Student: The target is a PaaI family thioesterase from Coriobacteriia: MREDATLEEVQKKFANDHFASDVVGVRIVEASKGHAICELDVEDRLRNEKGGIMGGAIFTLADFAIVAASAIGQEASVSVNINIEFMSATKGDKLIAEASVDKEGRHLAFYNCFVKDSLGRPIARVTATVMHVA

The starting design is a 74-residue minibinder: SEALAQAEKDYRNMKRYYPYAGEDMDDYIQHLKDKGASQATVDRYRQLKKELMPYLKEVQEQYRQNVEAARAAS

Backbone model:
């Protein structure tokens, strides 16, 4: 996408990711080159049999933030490695993921994403290696 | 054919970028050290480089084979 893409343009592009946007329910609330904030409302459909939020939902939230952040100012990119560390159980009514580029290389870019809930609990720490393919 | 042209473009892009991947990993490892990242974090990225570099070589070879396959099909 263009380096100067607006939030609305980013939201429109990524609305076509129906799994993240429609099935999981992730929203993009901020996006610029190398930075994004995504949110996910905590709902019972996202819970496992023990009442905890499914790790896959938390991963999808963080991945969507990284994808949004890394797409701005790039023609095409793909994540080649993602690491997630789950820290605390979710207690708040919303999950918030903030992705930021830590270093931009020519072929690889290195992203951090931190997930917290609406009570400020540290939910997950994510790192990603993104590969520029165009 | 369009398929061949696309495969050739993809391979050219992959070849262009591949030489930088190792340098990018080394630069990031140094960046983490400069920021005071823990030894465990630095070691995790050293291990990631060790695993990722052979993987990227395999990806480049697959892109080359895609050109050959597209050529044979055209």
């Amino acid at each position: 996408m263009r380096e100067d893409a607006t939030l609305e343009e980013v939201q429109k592009k990524f609305a076509n990711d129906h799994f993240a946007s429609d099935v999981v329910g992730v929203r993009i609330v901020e996006a610029s080159k190398g930075h994004a904030i995504c949110e996910l409302d905590v709902e019972d459909r996202l819970r496992n049999e023990k009442g905890g939020i499914m790790g896959g939902a938390i991963f999808t939230l963080a991945d969507f933030a990284i994808v949004a952040a890394s797409a701005i100012g790039q023609e095409a990119s793909v994540s080649v490695n993602i690491n997630i560390e789950f820290m605390s159980a979710t207690k708040g009514d919303k999950l918030i993921a903030e992705a930021s580029v830590d270093k931009e290389g020519r072929h690889l870019a290195f992203y951090n994403c931190f997930v917290k809930d609406s009570l400020g609990r540290p939910i997950a720490r994510v790192t990603a290696t993104v590969m520029h393919v165009a | 054919s369009e398929a061949l042209a696309q495969a050739e473009k993809d391979y050219r892009n992959m070849k262009r970028y591949y030489p930088y991947a190792g340098e990018d990993m080394d630069d990031y490892i140094q960046h983490l050290k400069d920021k005071g990242a823990s030894q465990a974090t630095v070691d995790r990225y050293r291990q990631l480089k060790k695993e990722l570099m052979p993987y990227l070589k395999e990806v480049q070879e697959q892109y080359r084979q895609n050109v050959e396959a597209a050529r044979a099909a055209s």

Where do they meet?

Tutor: Two binder helices lie across the target's strands. Helix 1 covers Asp102, Lys103, Leu108, Phe110 and the Gly105 to His107 loop, while helix 2 reaches Val80, Asn81, Thr127 and Met131. Here, residues numbered 80 or above are the target's, and the rest are the binder's. All structures and outcomes are computed predictions, not measurements.

Student: How does the first trial, p.Asp24Tyr/p.Leu48Ile, fare?

Tutor: Asp24, in helix 1, hydrogen-bonds to the target backbone at Arg106, His107 and Leu108; Leu48, in helix 2, touches Asn81. The variant ranks far worse than the reference, meaning the best design so far, and has no reliable pose. Tyrosine probably cannot replace a compact carboxylate against that backbone, though Ile48 may contribute.

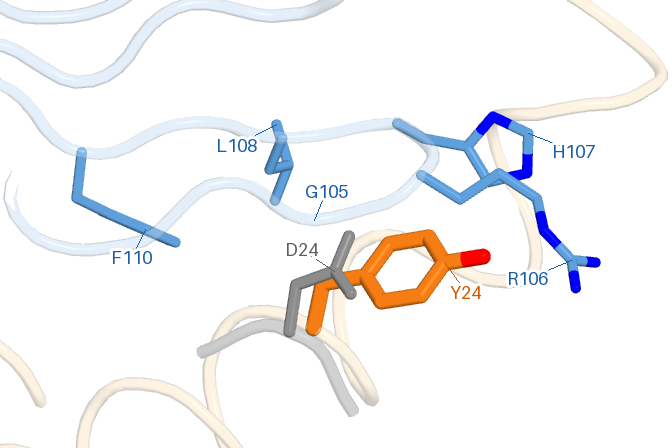
Binder p.Asp24Tyr beside target Gly105 to Leu108, with the old side chain gray, the new one orange and target residues blue. Only one of the repeated predictions is pictured each time, with dashes for its possible hydrogen bonds; only those that persist from model to model count as bonds in the text.

Student: What about p.Tyr28Arg/p.Leu56Phe?

Tutor: Tyr28, in helix 1, hydrogen-bonds to target Asp102 and rests against Lys103 and Phe110; Leu56, in helix 2, meets Met131. This pair is far inferior by the score. It cannot be placed confidently, so lost aromatic packing and crowding near Met131 are only possibilities.

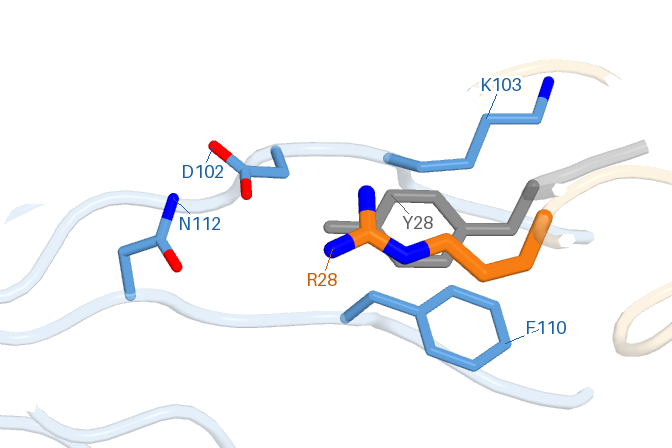
Binder p.Tyr28Arg near target Asp102, Lys103 and Phe110.

Student: And p.Tyr20Arg/p.Leu56Met?

Tutor: Tyr20, in helix 1, lies against target Arg106 and hydrogen-bonds to it; Leu56 touches Met131. The result ranks worse. Met56 keeps that contact, but Arg20 brings positive charge close to Arg106, suggesting repulsion.

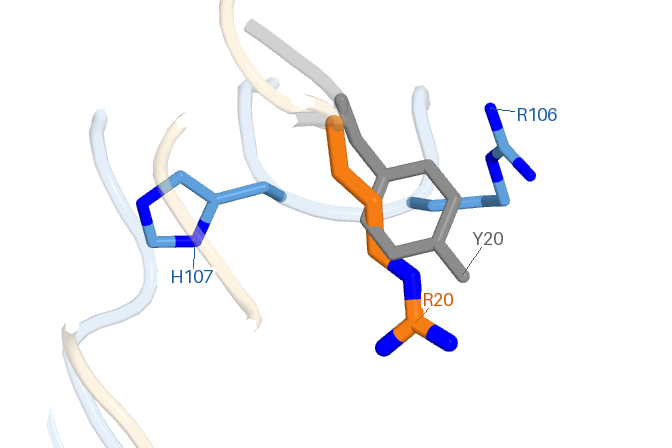
Binder p.Tyr20Arg beside target Arg106 and His107.

Student: What happens with p.Tyr20Glu/p.Val59Ile?

Tutor: Tyr20 again starts against target Arg106, while Val59, in helix 2, has no lasting contact. This design ranks better and becomes the reference, carrying both substitutions forward. Glu20 forms a salt bridge with Arg106 and a hydrogen bond to His107; Ile59 only grazes Met131. Elsewhere, binder Tyr17 gains a hydrogen bond to the His132 backbone. Charge complementarity would explain both results at position 20, although neither substitution there comes alone.

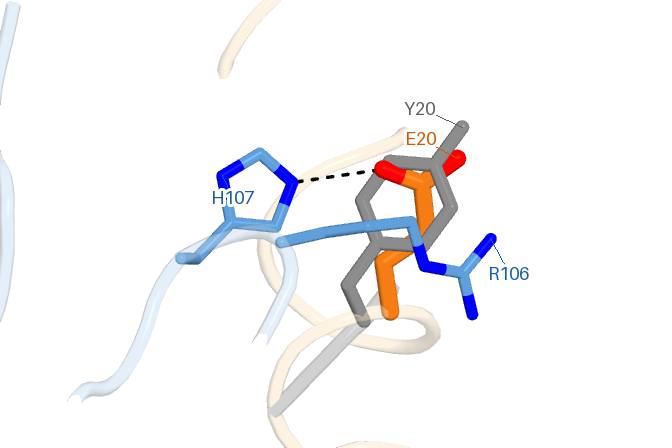
Binder p.Tyr20Glu beside target Arg106 and His107.

Student: How about p.Tyr17Lys/p.Tyr45Gln?

Tutor: Tyr17, in helix 1, contacts target His107, Met131 and His132, hydrogen-bonding to both histidines' backbones. Tyr45, in helix 2, brushes Phe110, Thr127 and Thr129. By the score, the variant is inferior. Lys17 retains only packing against His107, and Gln45 skims Phe110, so losing either ring may matter.

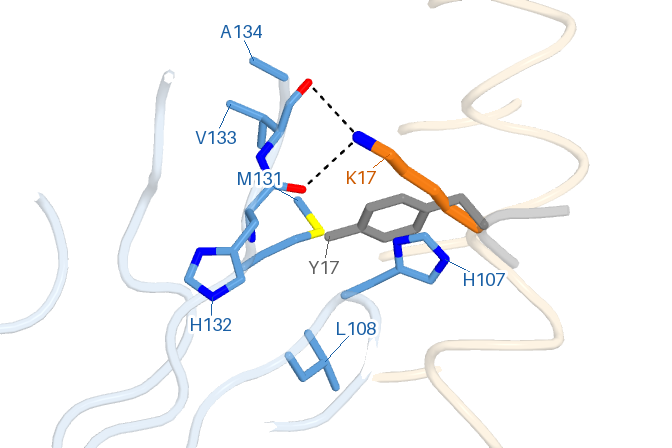
Binder p.Tyr17Lys near target His107, Met131 and His132.

Student: And p.Tyr17Glu/p.Tyr28Val?

Tutor: Tyr17 spans target His107, Met131 and His132, and Tyr28 covers Asp102, Lys103 and Phe110. Replacing both ranks far worse. No dependable pose emerges; plausibly the smaller side chains leave both patches poorly covered.

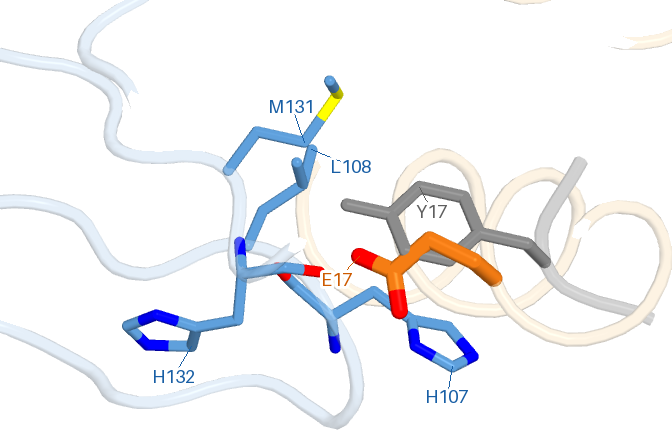
Binder p.Tyr17Glu, laid onto the earlier design's pose, near target His107, Met131 and His132.

Student: What does p.His31Tyr/p.Tyr55Trp do?

Tutor: His31, in helix 1, hydrogen-bonds to target Asp102 and touches Lys103. Tyr55, in helix 2, has no steady partner in the reference. The pair is superior by the score, and both substitutions pass into the new reference. Tyr31 adds packing and a backbone hydrogen bond at Asp102, while Trp55 reaches Val80 and Met131. The larger rings probably close gaps, but their contributions cannot be separated.

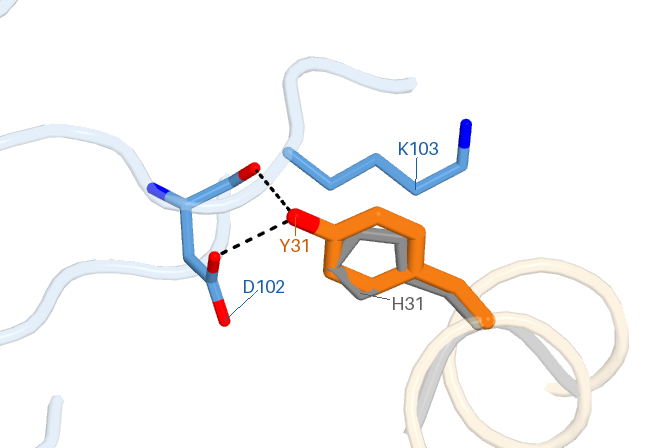
Binder p.His31Tyr beside target Asp102 and Lys103.

Student: What about p.Ala5Glu/p.Asp43Asn?

Tutor: Neither Ala5, in helix 1, nor Asp43, in helix 2, consistently touches the target. The design ranks far worse. The new residues make no steady contact either, yet binder Arg44 loses its packing against Asn83, and Trp55 against Met131. Contacts at the substituted positions do not explain this.

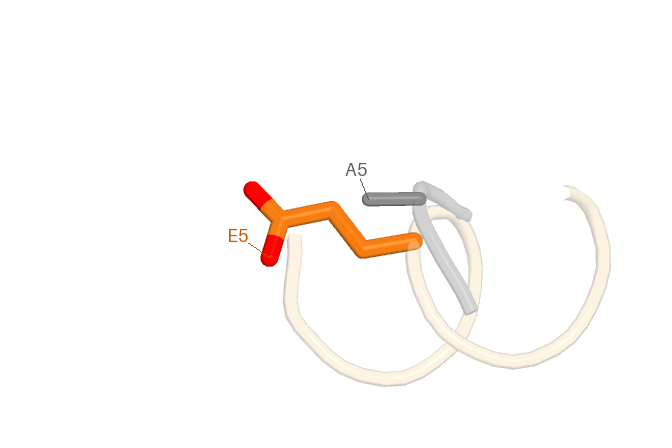
Binder p.Ala5Glu, with the old binder laid onto the new pose and no target residue close enough to draw.

Student: And p.Ala21Ser/p.Asp43Asn?

Tutor: Ala21, in helix 1, sits against target Leu108; Asp43 has no regular partner. This trial is far inferior by the score. Ser21 still meets Leu108, but Arg44 loses Asn83 and Thr127, and Trp55 loses Met131. A hydroxyl may suit that nonpolar spot poorly, though Asn43, shared with the previous trial, is also suspect.

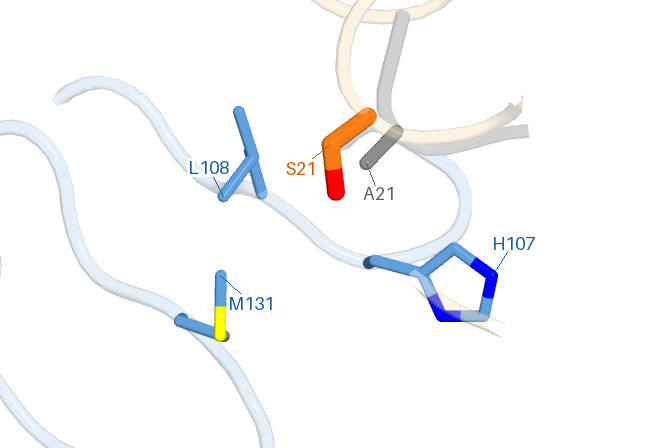
Binder p.Ala21Ser near target His107, Leu108 and Met131.

Student: How does p.Ala21Ser/p.Ser74Gln compare?

Tutor: Ala21 touches target Leu108, while Ser74, at the binder's end, has no persistent contact. It ranks far worse than the reference. Neither new residue holds a contact, and binder Tyr17 loses Met131 and its bond to His132, suggesting that the helix shifts.

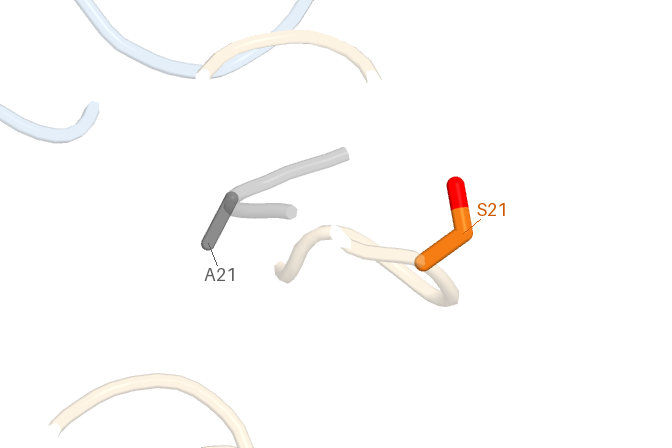
Binder p.Ala21Ser, with the old binder laid onto the new pose and no target residue within drawing range.

Student: And p.Ala21Ser/p.Glu51Asp?

Tutor: Ala21 rests on target Leu108; Glu51, in helix 2, lacks a stable contact. Again the variant is far inferior by the score. Ser21 keeps Leu108, but Arg44 loses Asn83 and Trp55 loses Met131. Large drops with three different companions implicate serine, without isolating it.

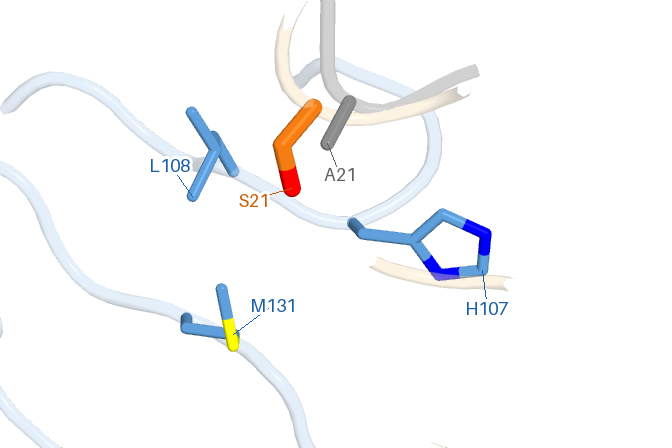
Binder p.Ala21Ser with target His107, Leu108 and Met131.

Student: What comes of p.Ala21Val/p.Tyr31Pro?

Tutor: Ala21 meets target Leu108, and Tyr31 hydrogen-bonds to Asp102 and leans on Lys103. The combination ranks worse. Val21 touches His107 and Leu108, whereas Pro31 makes no steady contact. Proline removes the ring and may distort the helix, so valine's own effect is unclear.

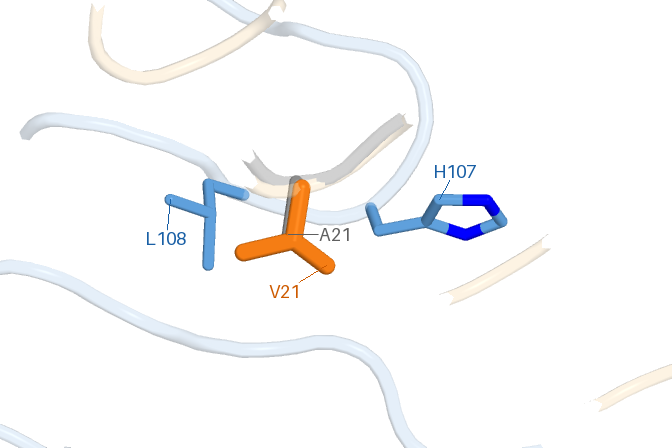
Binder p.Ala21Val beside target His107 and Leu108.

Student: What about p.Tyr28His/p.Leu48Tyr?

Tutor: Tyr28 engages target Asp102, Lys103 and Phe110, and Leu48 touches Asn81. By the score, this design is far inferior. Tyr48 adds contacts with Val80 and Thr129, but His28 loses Asp102, and the bonds from binder Tyr31 and Lys35 to that carboxylate disappear too. Disrupting this network probably outweighs the added contacts.

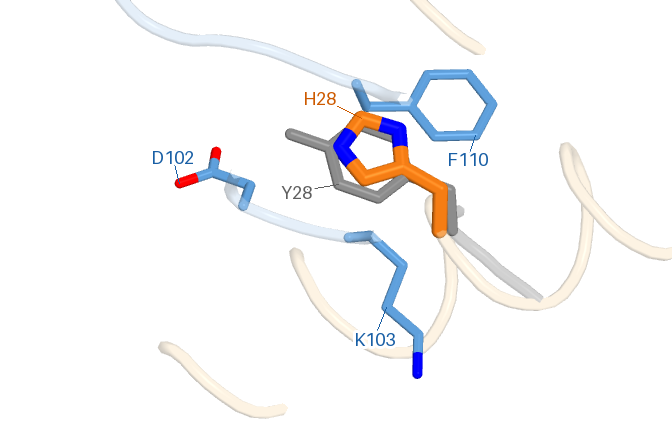
Binder p.Tyr28His near target Asp102, Lys103 and Phe110.

Student: And p.Glu20Tyr/p.Asp24Trp?

Tutor: Glu20 pairs with target Arg106 and bonds to His107, while Asp24 holds the adjoining backbone. The variant ranks far worse, with no trustworthy pose. Both carboxylates facing the loop are gone, and tryptophan, like tyrosine earlier, may be too bulky at position 24.

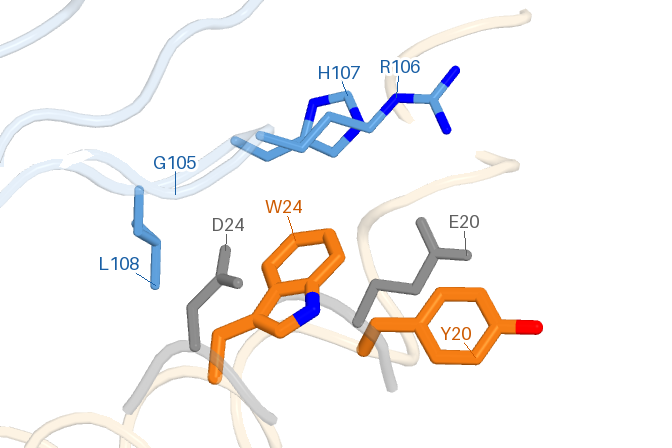
Binder p.Glu20Tyr/p.Asp24Trp beside target Gly105 to Leu108.

Student: How does p.Asp27Ile/p.Leu32His fare?

Tutor: Both sit in helix 1, Asp27 grazing target Lys103 and Leu32 grazing Asp102. The pair is far inferior by the score. Those light contacts persist, but binder Tyr31 loses Lys103 and its bond to the Asp102 backbone. The effect may be indirect, perhaps through altered helix packing.

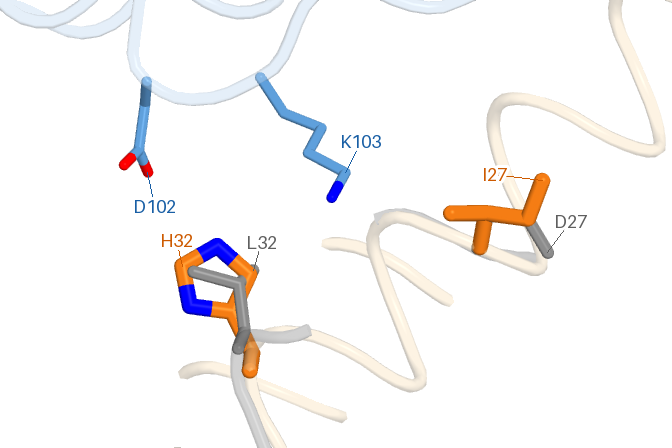
Binder p.Asp27Ile/p.Leu32His near target Asp102 and Lys103.

Student: And p.Tyr28Phe/p.Leu52Val?

Tutor: Tyr28 hydrogen-bonds to target Asp102 beside Lys103 and Phe110; Leu52, in helix 2, brushes Val80 and Leu108. This ranks far worse. Phe28 preserves the ring's packing and Val52 meets Val80, but the Asp102 side chain loses its bonds to binder positions 28, 31 and 35. As the histidine variant also suggests, the tyrosine hydroxyl may organize that network, though Val52 could share the blame.

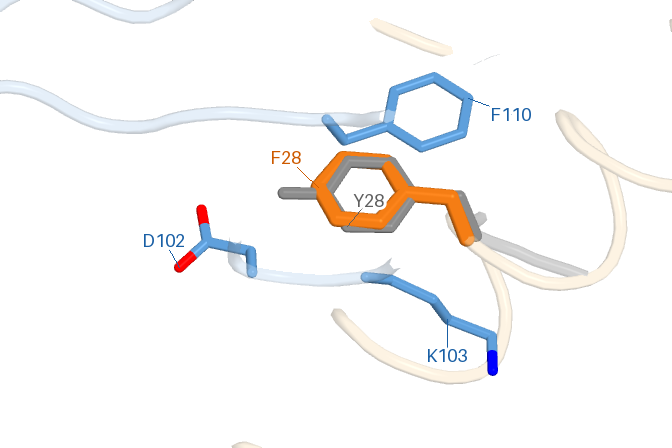
Binder p.Tyr28Phe near target Asp102, Lys103 and Phe110.

Student: Which design is best overall?

Tutor: The one carrying p.Tyr20Glu/p.His31Tyr/p.Tyr55Trp/p.Val59Ile. It ranks far better than the start, and its interface is confidently predicted: SEALAQAEKDYRNMKRYYPEAGEDMDDYIQYLKDKGASQATVDRYRQLKKELMPWLKEIQEQYRQNVEAARAAS

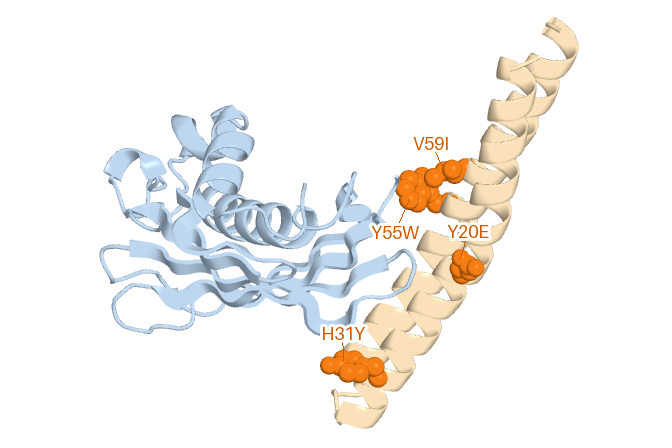
The whole final complex, with the target pale blue, the binder pale orange and side chains that differ from the start as orange spheres.

Student: So what does this target want from a binder?

Tutor: The predictions favor acidic side chains facing the target's loop: Asp24 against its backbone, and Glu20 and Glu23 paired with Arg106. Around target Asp102 they favor the hydrogen-bonding rings of Tyr28 and Tyr31, with positive Lys35. Binder Tyr17 spans His107, Met131 and His132, small nonpolar Ala21 meets Leu108, and Met25 covers Leu108 and Phe110. On helix 2, hydrophobic Trp55 and Leu56 cover the Val80 and Met131 patch, Leu48 meets Asn81, and Arg44 reaches Asn83 and Thr127.

Because the substitutions come in pairs, single-position lessons remain inferences. The predictions disfavor positive charge at binder position 20, serine at 21, bulky rings at 24, proline at 31, and replacing the tyrosines at 17 or 28. They also favor caution at positions 27, 32 and 43, even though these have little or no contact with the target.